# Recognizing a charged sheet on a Leviviricetes coat protein

A sheet that exposes acidic and basic side chains next to one another poses a chemical problem: a charge placed to attract one residue may repel its neighbor, and nonpolar surface is scarce. The target here, a coat protein from Leviviricetes, presents such a site, bordered by loops. Its partner is a 93-residue minibinder that approaches mainly with helices 3 and 4 and a short tail. All structures and binding effects come from evaluating computer-built interfaces, not from measurement.

Target sequence: MLLEPITANISAVDIVMPRVKIEPNRSTYQSQDGLHRLIVGYTENRGSTRFLIRYEEDAVSADPISAANKKVTAAVYLVIDQPSFGIDDTRVGAIVTGFKALLDTSFIGKVLGNQT

Starting binder: GKSFEERAEERLRALASGEMVDKIMAAFRAAAAGEDIDENQPELMRLGDIARQQLRNRLEDEGKSDKAVQEATNELMDIIFDMVMEGFKLANQ

Structure prediction before any mutation:
Amino acid sequence: MLLEPITANISAVDIVMPRVKIEPNRSTYQSQDGLHRLIVGYTENRGSTRFLIRYEEDAVSADPISAANKKVTAAVYLVIDQPSFGIDDTRVGAIVTGFKALLDTSFIGKVLGNQT
Amino acid sequence: GKSFEERAEERLRALASGEMVDKIMAAFRAAAAGEDIDENQPELMRLGDIARQQLRNRLEDEGKSDKAVQEATNELMDIIFDMVMEGFKLANQ
Repeated sequence: MLLEPITANISAVDIVMPRVKIEPNRSTYQSQDGLHRLIVGYTENRGSTRFLIRYEEDAVSADPISAANKKVTAAVYLVIDQPSFGIDDTRVGAIVTGFKALLDTSFIGKVLGNQT
Repeated sequence: GKSFEERAEERLRALASGEMVDKIMAAFRAAAAGEDIDENQPELMRLGDIARQQLRNRLEDEGKSDKAVQEATNELMDIIFDMVMEGFKLANQ
């Protein structure tokens, strides 16, 4: 079981998320203001295990058409597919480390600017 | 009782439009059958996000409290995550 609370640092701001729901294979963490959530879970089938690590952020913003304030959600998540054999936890960890390093500010800025 | 699928559909119909429920159930059935699992699992999440925004907008327009909106939208997403997990489990049984 992951230790709680989990803290995400985003733009130098610590977002503290205590665990608010526990299920056998999934936990949900949520900030006190309710605007941030982290979902961590896994499921198995015969050939592999799939892990979900999903971060969500809510914001209230003016709808540019109606001018009314609307609450919207952005989500960023990682799915890890690990086969039941052949690629162990250490190797998956190394892949995640390399993948995180790939996703630097320059790379993400280009993707969000519709460069592929 | 009721199967996982029957229970999930009933829970969704309490929270989402019939059209959205039908789309979500179709993506779930395809994923559970092992059909294009790498496309249908993200599709389940995408449809869930759309349904959550629709639910949030409706409840806010009805003047529901922030707490009530958060509880309902969290429940909808819990159903979606349950379906993503169950669909993956079934796809390679």

Each step mutates the best binder so far, called the reference, which at first is the starting design. Mutations carry forward only where stated.

## Helix 3 and the charged strands

The first step changes Gln41 to Leu, Met45 to Arg and Arg56 to Ala. On this prediction, binding would be much weaker, and no reliable pose emerges. In the reference, Met45 rests on the target's Leu52 and Tyr77, while Arg56 pairs with the target's Asp58 and hydrogen-bonds to its Thr73 and Lys71 backbone. Putting charge on a nonpolar patch and removing these polar links are both plausible costs.

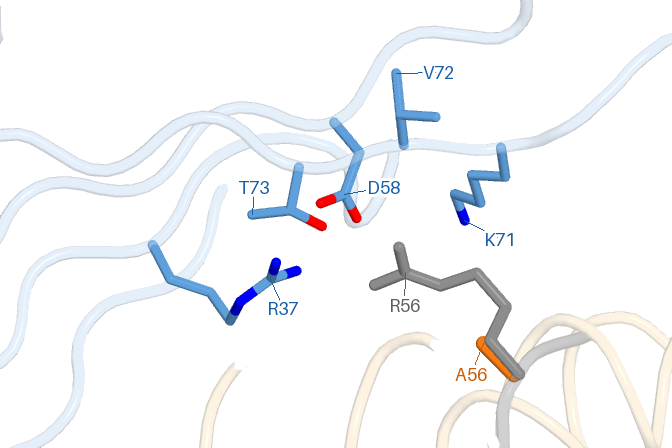
Arg56 to Ala, overlaid on the reference pose near target Asp58, Lys71 and Thr73, with the old side chain gray, the new one orange and target residues blue. Dashes in these pictures mark polar contacts in a single prediction; a bond that most other predictions lack is treated as absent in the text.

Next come Arg52 to Val, Asp82 to Asn and Gln93 to Lys. The predicted effect on binding is strongly negative, with placement uncertain. Arg52 forms a salt bridge with the target's Glu56, and Asp82 with the target's Arg26. Neither neutral replacement can sustain such a pair.

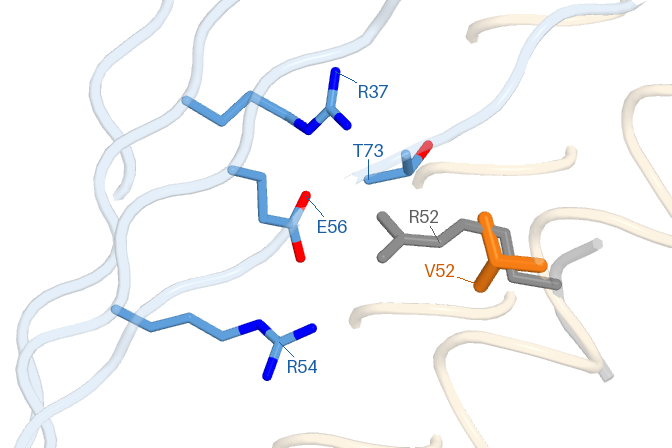
Arg52 to Val beside target Arg37, Arg54, Glu56 and Thr73.

With Arg52 to Gln and Glu60 to Asp, the modelled binder appears to hold the target less tightly. Either acid at 60 only grazes the target. Gln52 gives up the bridge to target Glu56 and the packing on target Thr73, suggesting that these outweigh arginine's repulsion from the target's Arg37 and Arg54.

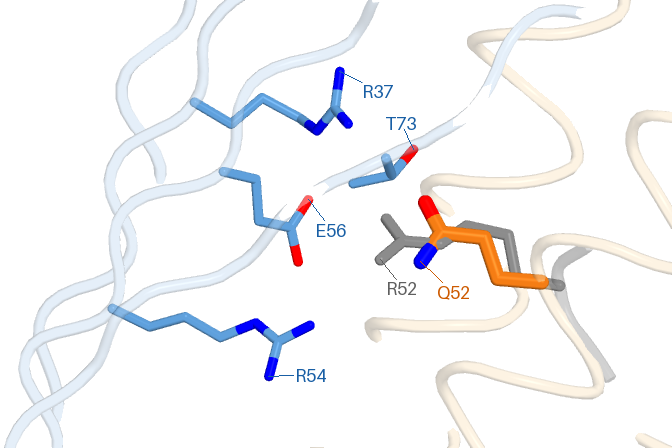
Arg52 to Gln among target Arg37, Arg54, Glu56 and Thr73.

## The middle of the sheet and the loop at its edge

The variant with Asp49 to Tyr and Asn92 to Leu shows greatly reduced predicted binding and no dependable pose. Tyrosine cannot reproduce the salt bridge from Asp49 to target Arg54. In the tail, Asn92 lies against target Asn45 and shares a backbone hydrogen bond with target Arg46, a polar setting that may suit leucine poorly.

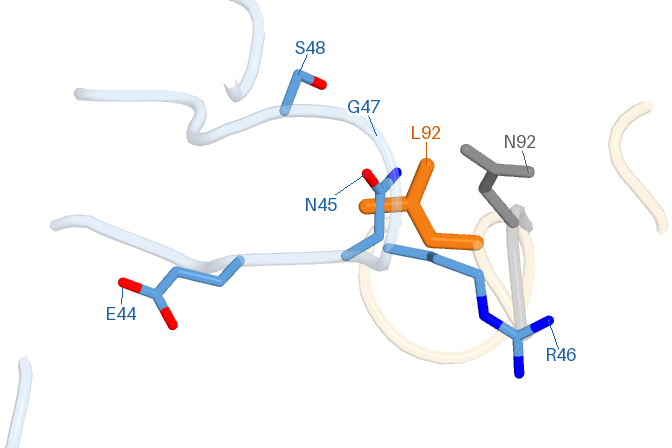
Asn92 to Leu, overlaid on the reference pose near target Asn45 and Arg46.

Changing Arg52 to Asn, Glu60 to Gln and Phe88 to Leu would, by prediction, weaken binding greatly. The pose is unresolved. Besides the Arg52 charge, the variant lacks the ring that spreads over the target's Thr43, Glu44, Asn45 and Arg50, a surface leucine probably covers less well.

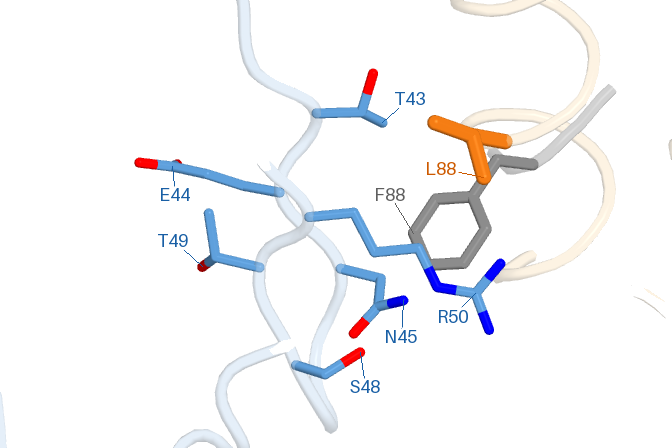
Phe88 to Leu against target Thr43, Glu44, Asn45 and Arg50.

The computed effect of Gln70 to Glu with Phe81 to Tyr is roughly neutral. Glu70 keeps the hydrogen bond to target Gln30. Tyr81 preserves the ring's packing on target Arg26, Ile39, Leu52 and Arg54, and adds hydrogen bonds to target Arg54 and Glu56, while binder Arg52 loses its packing on target Thr73. The new bonds may merely repay the cost of stripping water from polar groups, and the reference stays.

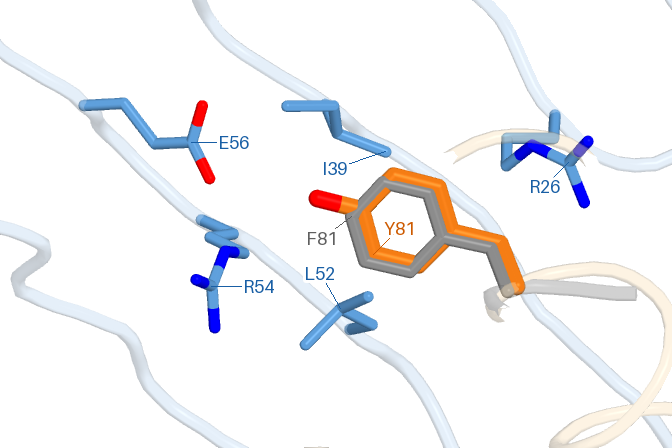
Phe81 to Tyr among target Arg26, Ile39, Leu52, Arg54 and Glu56.

With Arg52 to Tyr, Asn74 to Tyr and Asn92 to Gln, the binder is predicted to bind far less tightly, and the model cannot place it securely. Bulky rings replace the side chains that engage target Glu56 and Gln30, so lost pairing and crowding are both possible causes.

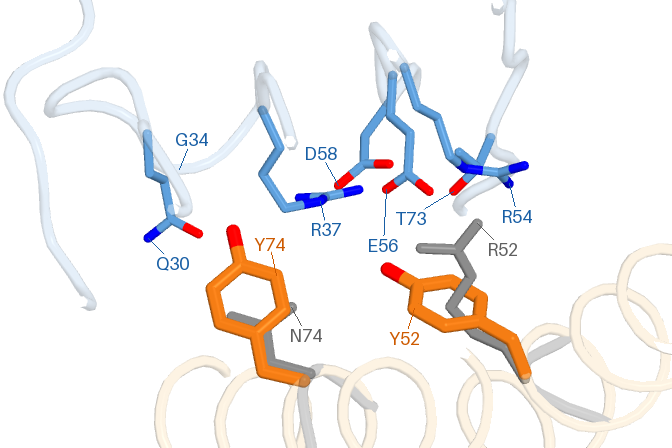
Arg52 to Tyr and Asn74 to Tyr, overlaid on the reference pose near target Gln30, Arg37 and Glu56.

The variant combining Arg56 to Leu, Asn57 to His and Phe81 to Tyr shows sharply reduced binding in the model. Leu56 still touches target Lys71 but forfeits arginine's salt bridge and hydrogen bonds. His57 settles against target Lys70, and Tyr81 makes its polar bonds again but leaves target Leu52. Since Tyr81 was tolerated earlier, suspicion falls mainly on position 56.

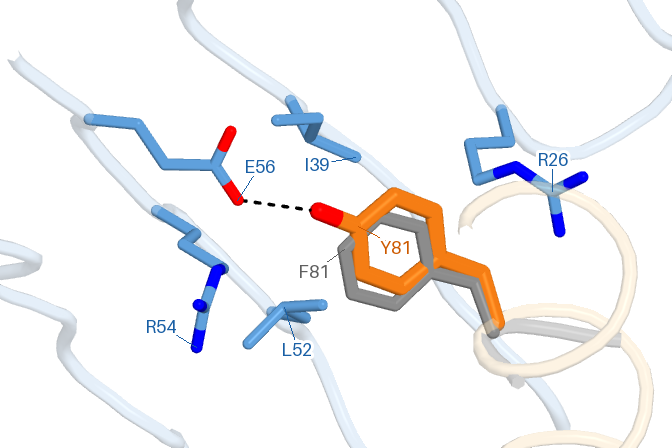
Phe81 to Tyr beside target Arg26, Ile39, Arg54 and Glu56.

## The rim of the interface and the tail

On the next prediction, Pro42 to Ala, Asn57 to Asp and Phe88 to Trp would make binding stronger, and all three enter the reference. Trp88 trades contact with target Glu44 for target Asp81, and binder Met45 now also packs on target Arg54. Ala42 has no lasting contact but may steady helix 3, as alanine favors helices more than proline does. Asp57 only brushes target Lys70, though its charge is complementary. The credit cannot be divided.

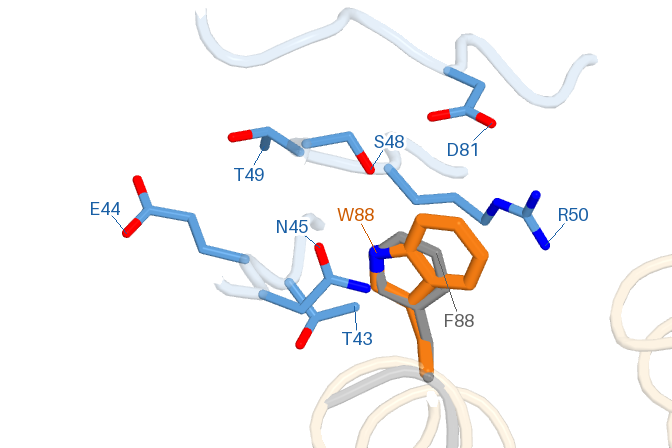
Phe88 to Trp beside target Thr43, Asn45, Arg50 and Asp81.

The effect of Gln41 to Phe, Met77 to Arg and Lys89 to Ala on predicted binding is severely negative, and no convincing complex forms. All three original residues are marginal at the interface, so lost contacts explain little. Arg77 might be repelled by the nearby target Arg54.

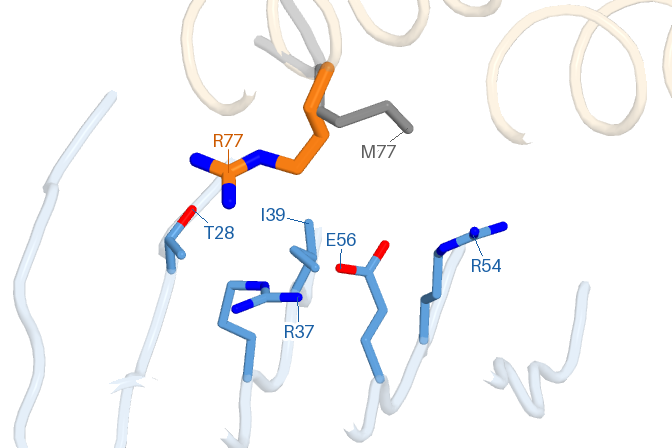
Met77 to Arg near target Arg37, Arg54 and Glu56.

With Trp88 to Phe and Gln93 to Pro, the binder is expected to bind more tightly, and this becomes the reference. The restored phenylalanine leaves target Asp81, regains target Glu44 and reaches target Ser48. Pro93 makes a backbone hydrogen bond to target Arg46, where glutamine had no stable contact, and binder Asn92 now packs and bonds there too. Proline may restrain the tail in a useful shape. Tryptophan is evidently dispensable.

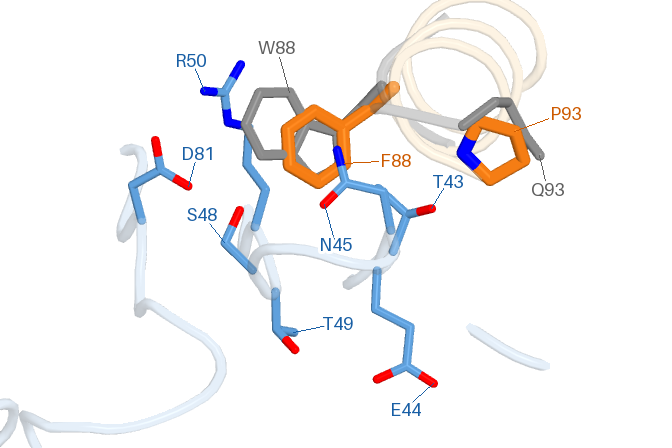
Trp88 to Phe, made together with Gln93 to Pro, near target Thr43, Glu44, Asn45, Ser48 and Arg50.

## Side chains along the two helices

The variant with Arg52 to Ser, Arg56 to Lys and Gln70 to Val shows reduced predicted binding. Ser52 falls out of contact, and position 70 remains peripheral. Lys56 retains the links to target Asp58 and Thr73 but misses the target's Lys71 backbone. A new hydrogen bond from binder Asn74 to target Arg37 apparently does not compensate.

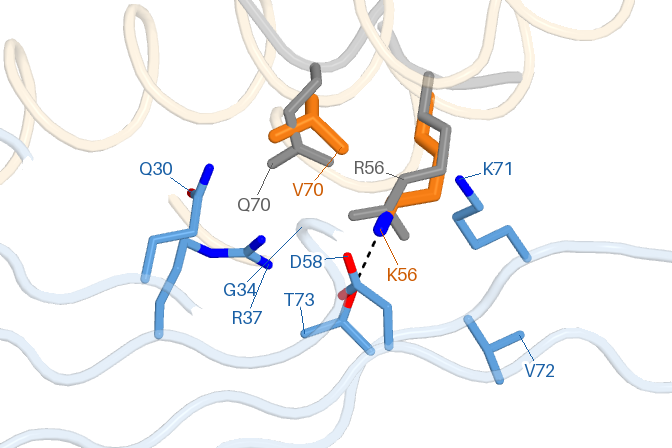
Arg56 to Lys and Gln70 to Val near target Gln30, Arg37, Asp58, Lys71 and Thr73.

By the model's estimate, Glu60 to Lys with Phe81 to Met would weaken binding. Lys60 gains a hydrogen bond to the target's Asn69 backbone, but Met81 packs only on target Arg26, abandoning Ile39, Leu52 and Arg54. Binder Arg52 also slips off target Thr73. A flexible chain seems a poor substitute for a broad ring.

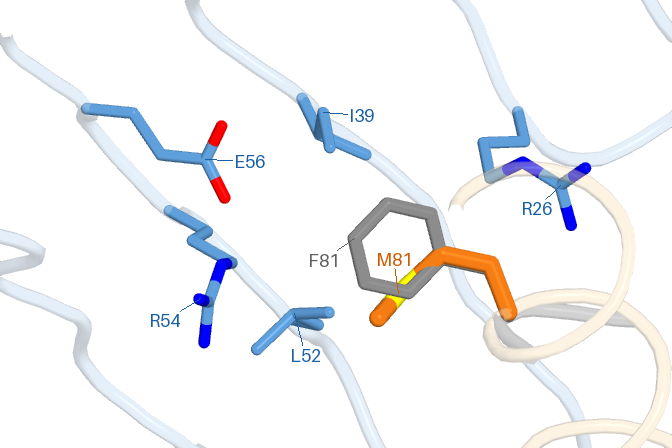
Phe81 to Met among target Arg26, Ile39, Leu52 and Arg54.

The computed effect of Asp78 to Gln, Lys89 to Asn and Asn92 to Leu is strongly negative. Gln78 exchanges a salt bridge with target Lys21 for hydrogen bonds to target Arg26 and Thr28, and Asn89 bonds to the target's Glu44 backbone. Leu92 loses its hold on target Asn45 and Arg46, and Pro93 lets go as well. The lost ion pair and loosened tail probably outweigh the additions.

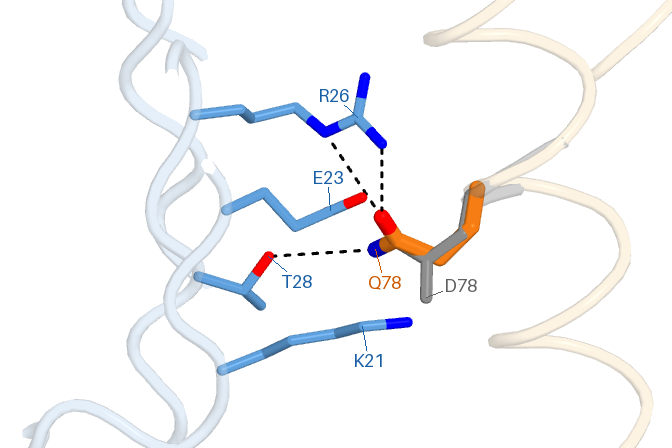
Asp78 to Gln near target Lys21, Glu23, Arg26 and Thr28.

With Asp78 to Gln, Phe88 to Thr and Lys89 to Thr, the modelled binder appears to bind far less tightly, with no trustworthy pose. The charge facing target Lys21 is again absent, and threonine is likely too small to replace the ring at 88. Adjacent β-branched residues may also unsettle helix 4.

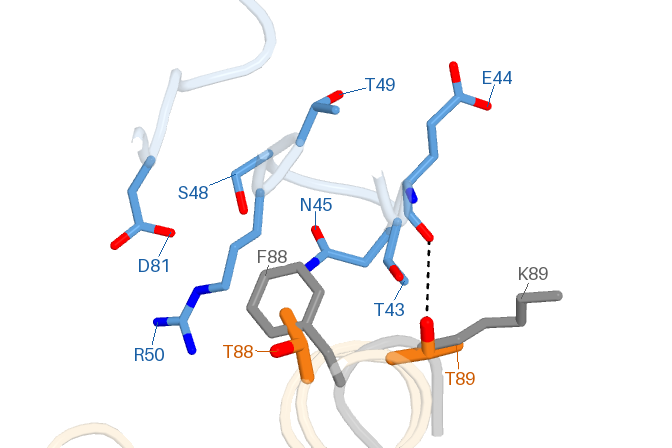
Phe88 to Thr and Lys89 to Thr near target Thr43, Glu44, Asn45 and Arg50.

The variant with Arg52 to Trp and Glu60 to Asn shows much poorer predicted binding, and its orientation is uncertain. Glu60 hardly touches the target, so the likelier cause is position 52, where tryptophan offers bulk but no charge for target Glu56.

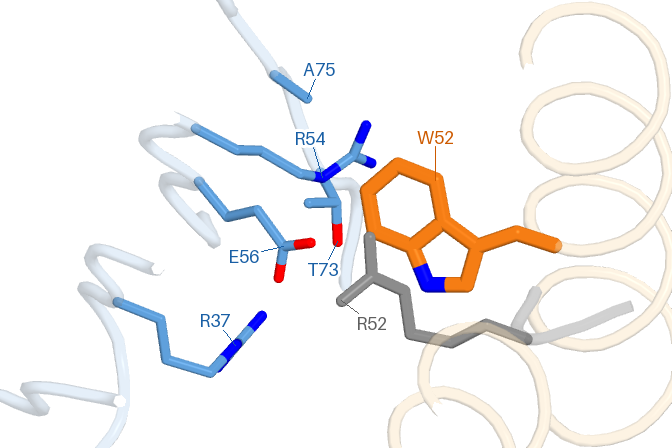
Arg52 to Trp beside target Arg37, Arg54, Glu56 and Thr73.

On this prediction, Gln70 to His and Asn92 to Asp would make binding weaker. His70 bonds to target Gln30 and packs on Gln30 and Gly34, where glutamine only skimmed the surface. Asp92 keeps asparagine's contacts and adds a bond to the target's Gly47 backbone. The contacts do not explain the decline.

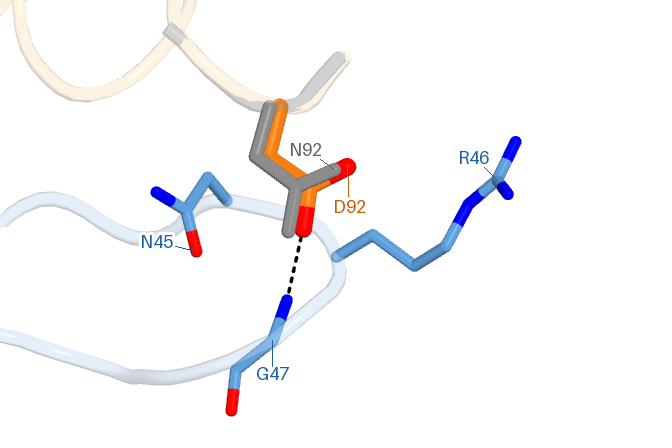
Asn92 to Asp beside target Asn45, Arg46 and Gly47.

The predicted effect of Arg52 to Glu, Arg56 to Tyr and Met85 to Asn is heavily negative. Glu52 faces target Glu56 with like charge, and Tyr56 keeps only its packing on target Lys71. Asn85 holds target Thr43 but loses methionine's reach to target Asn25 and Arg26, while binder Met45 leaves target Leu52. Each loss could contribute.

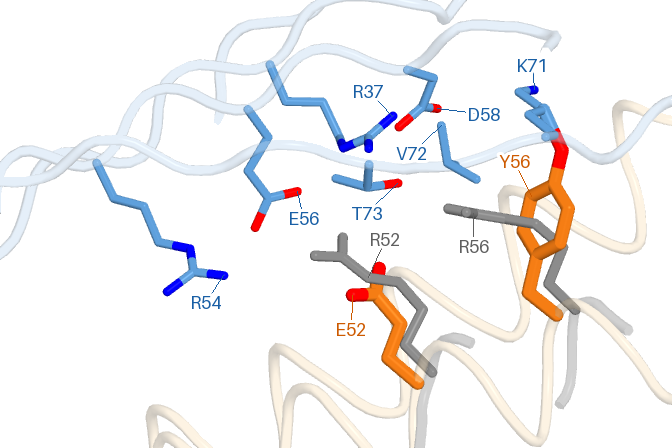
Arg52 to Glu and Arg56 to Tyr near target Glu56, Asp58, Lys71 and Thr73.

## The assembled interface

The best design carries Pro42 to Ala, Asn57 to Asp and Gln93 to Pro. It is predicted to bind far better than the start, with a confidently modelled interface in which Asp57 forms a salt bridge with target Lys70.

Final binder: GKSFEERAEERLRALASGEMVDKIMAAFRAAAAGEDIDENQAELMRLGDIARQQLRDRLEDEGKSDKAVQEATNELMDIIFDMVMEGFKLANP

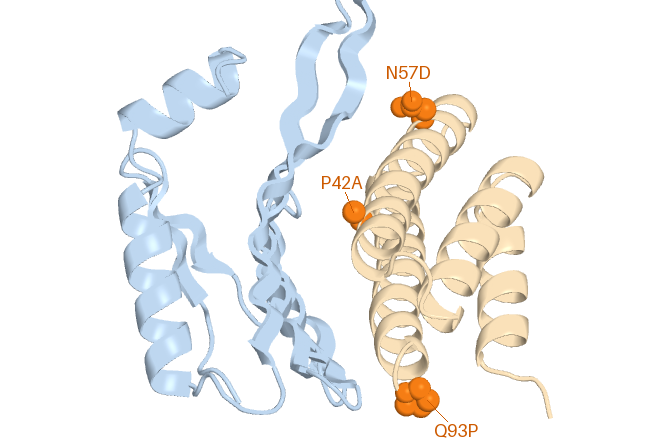
The final complex, with the target pale blue, the binder pale orange and side chains that differ from the start as orange spheres.

Because mutations came in groups, the preferences of single positions remain inferences. The predictions favor arginine at binder positions 52 and 56, reaching the target's Glu56 and Asp58 despite nearby positive charge. They favor aspartates at 49, 57, 78 and 82, facing the target's Arg54, Lys70, Lys21 and Arg26, while the untested Asp38 pairs with its Arg50.

For packing, the predictions favor methionine at binder positions 45 and 85 and aromatic rings at 81 and 88, where phenylalanine suffices. Alanine at 42 suits the helix, and Asn92 with Pro93 holds the target's loop at Arg46. The predictions argue against neutralizing or reversing paired charges, shrinking the rings, placing leucine at 92, or assuming that an extra hydrogen bond at the rim will improve predicted binding.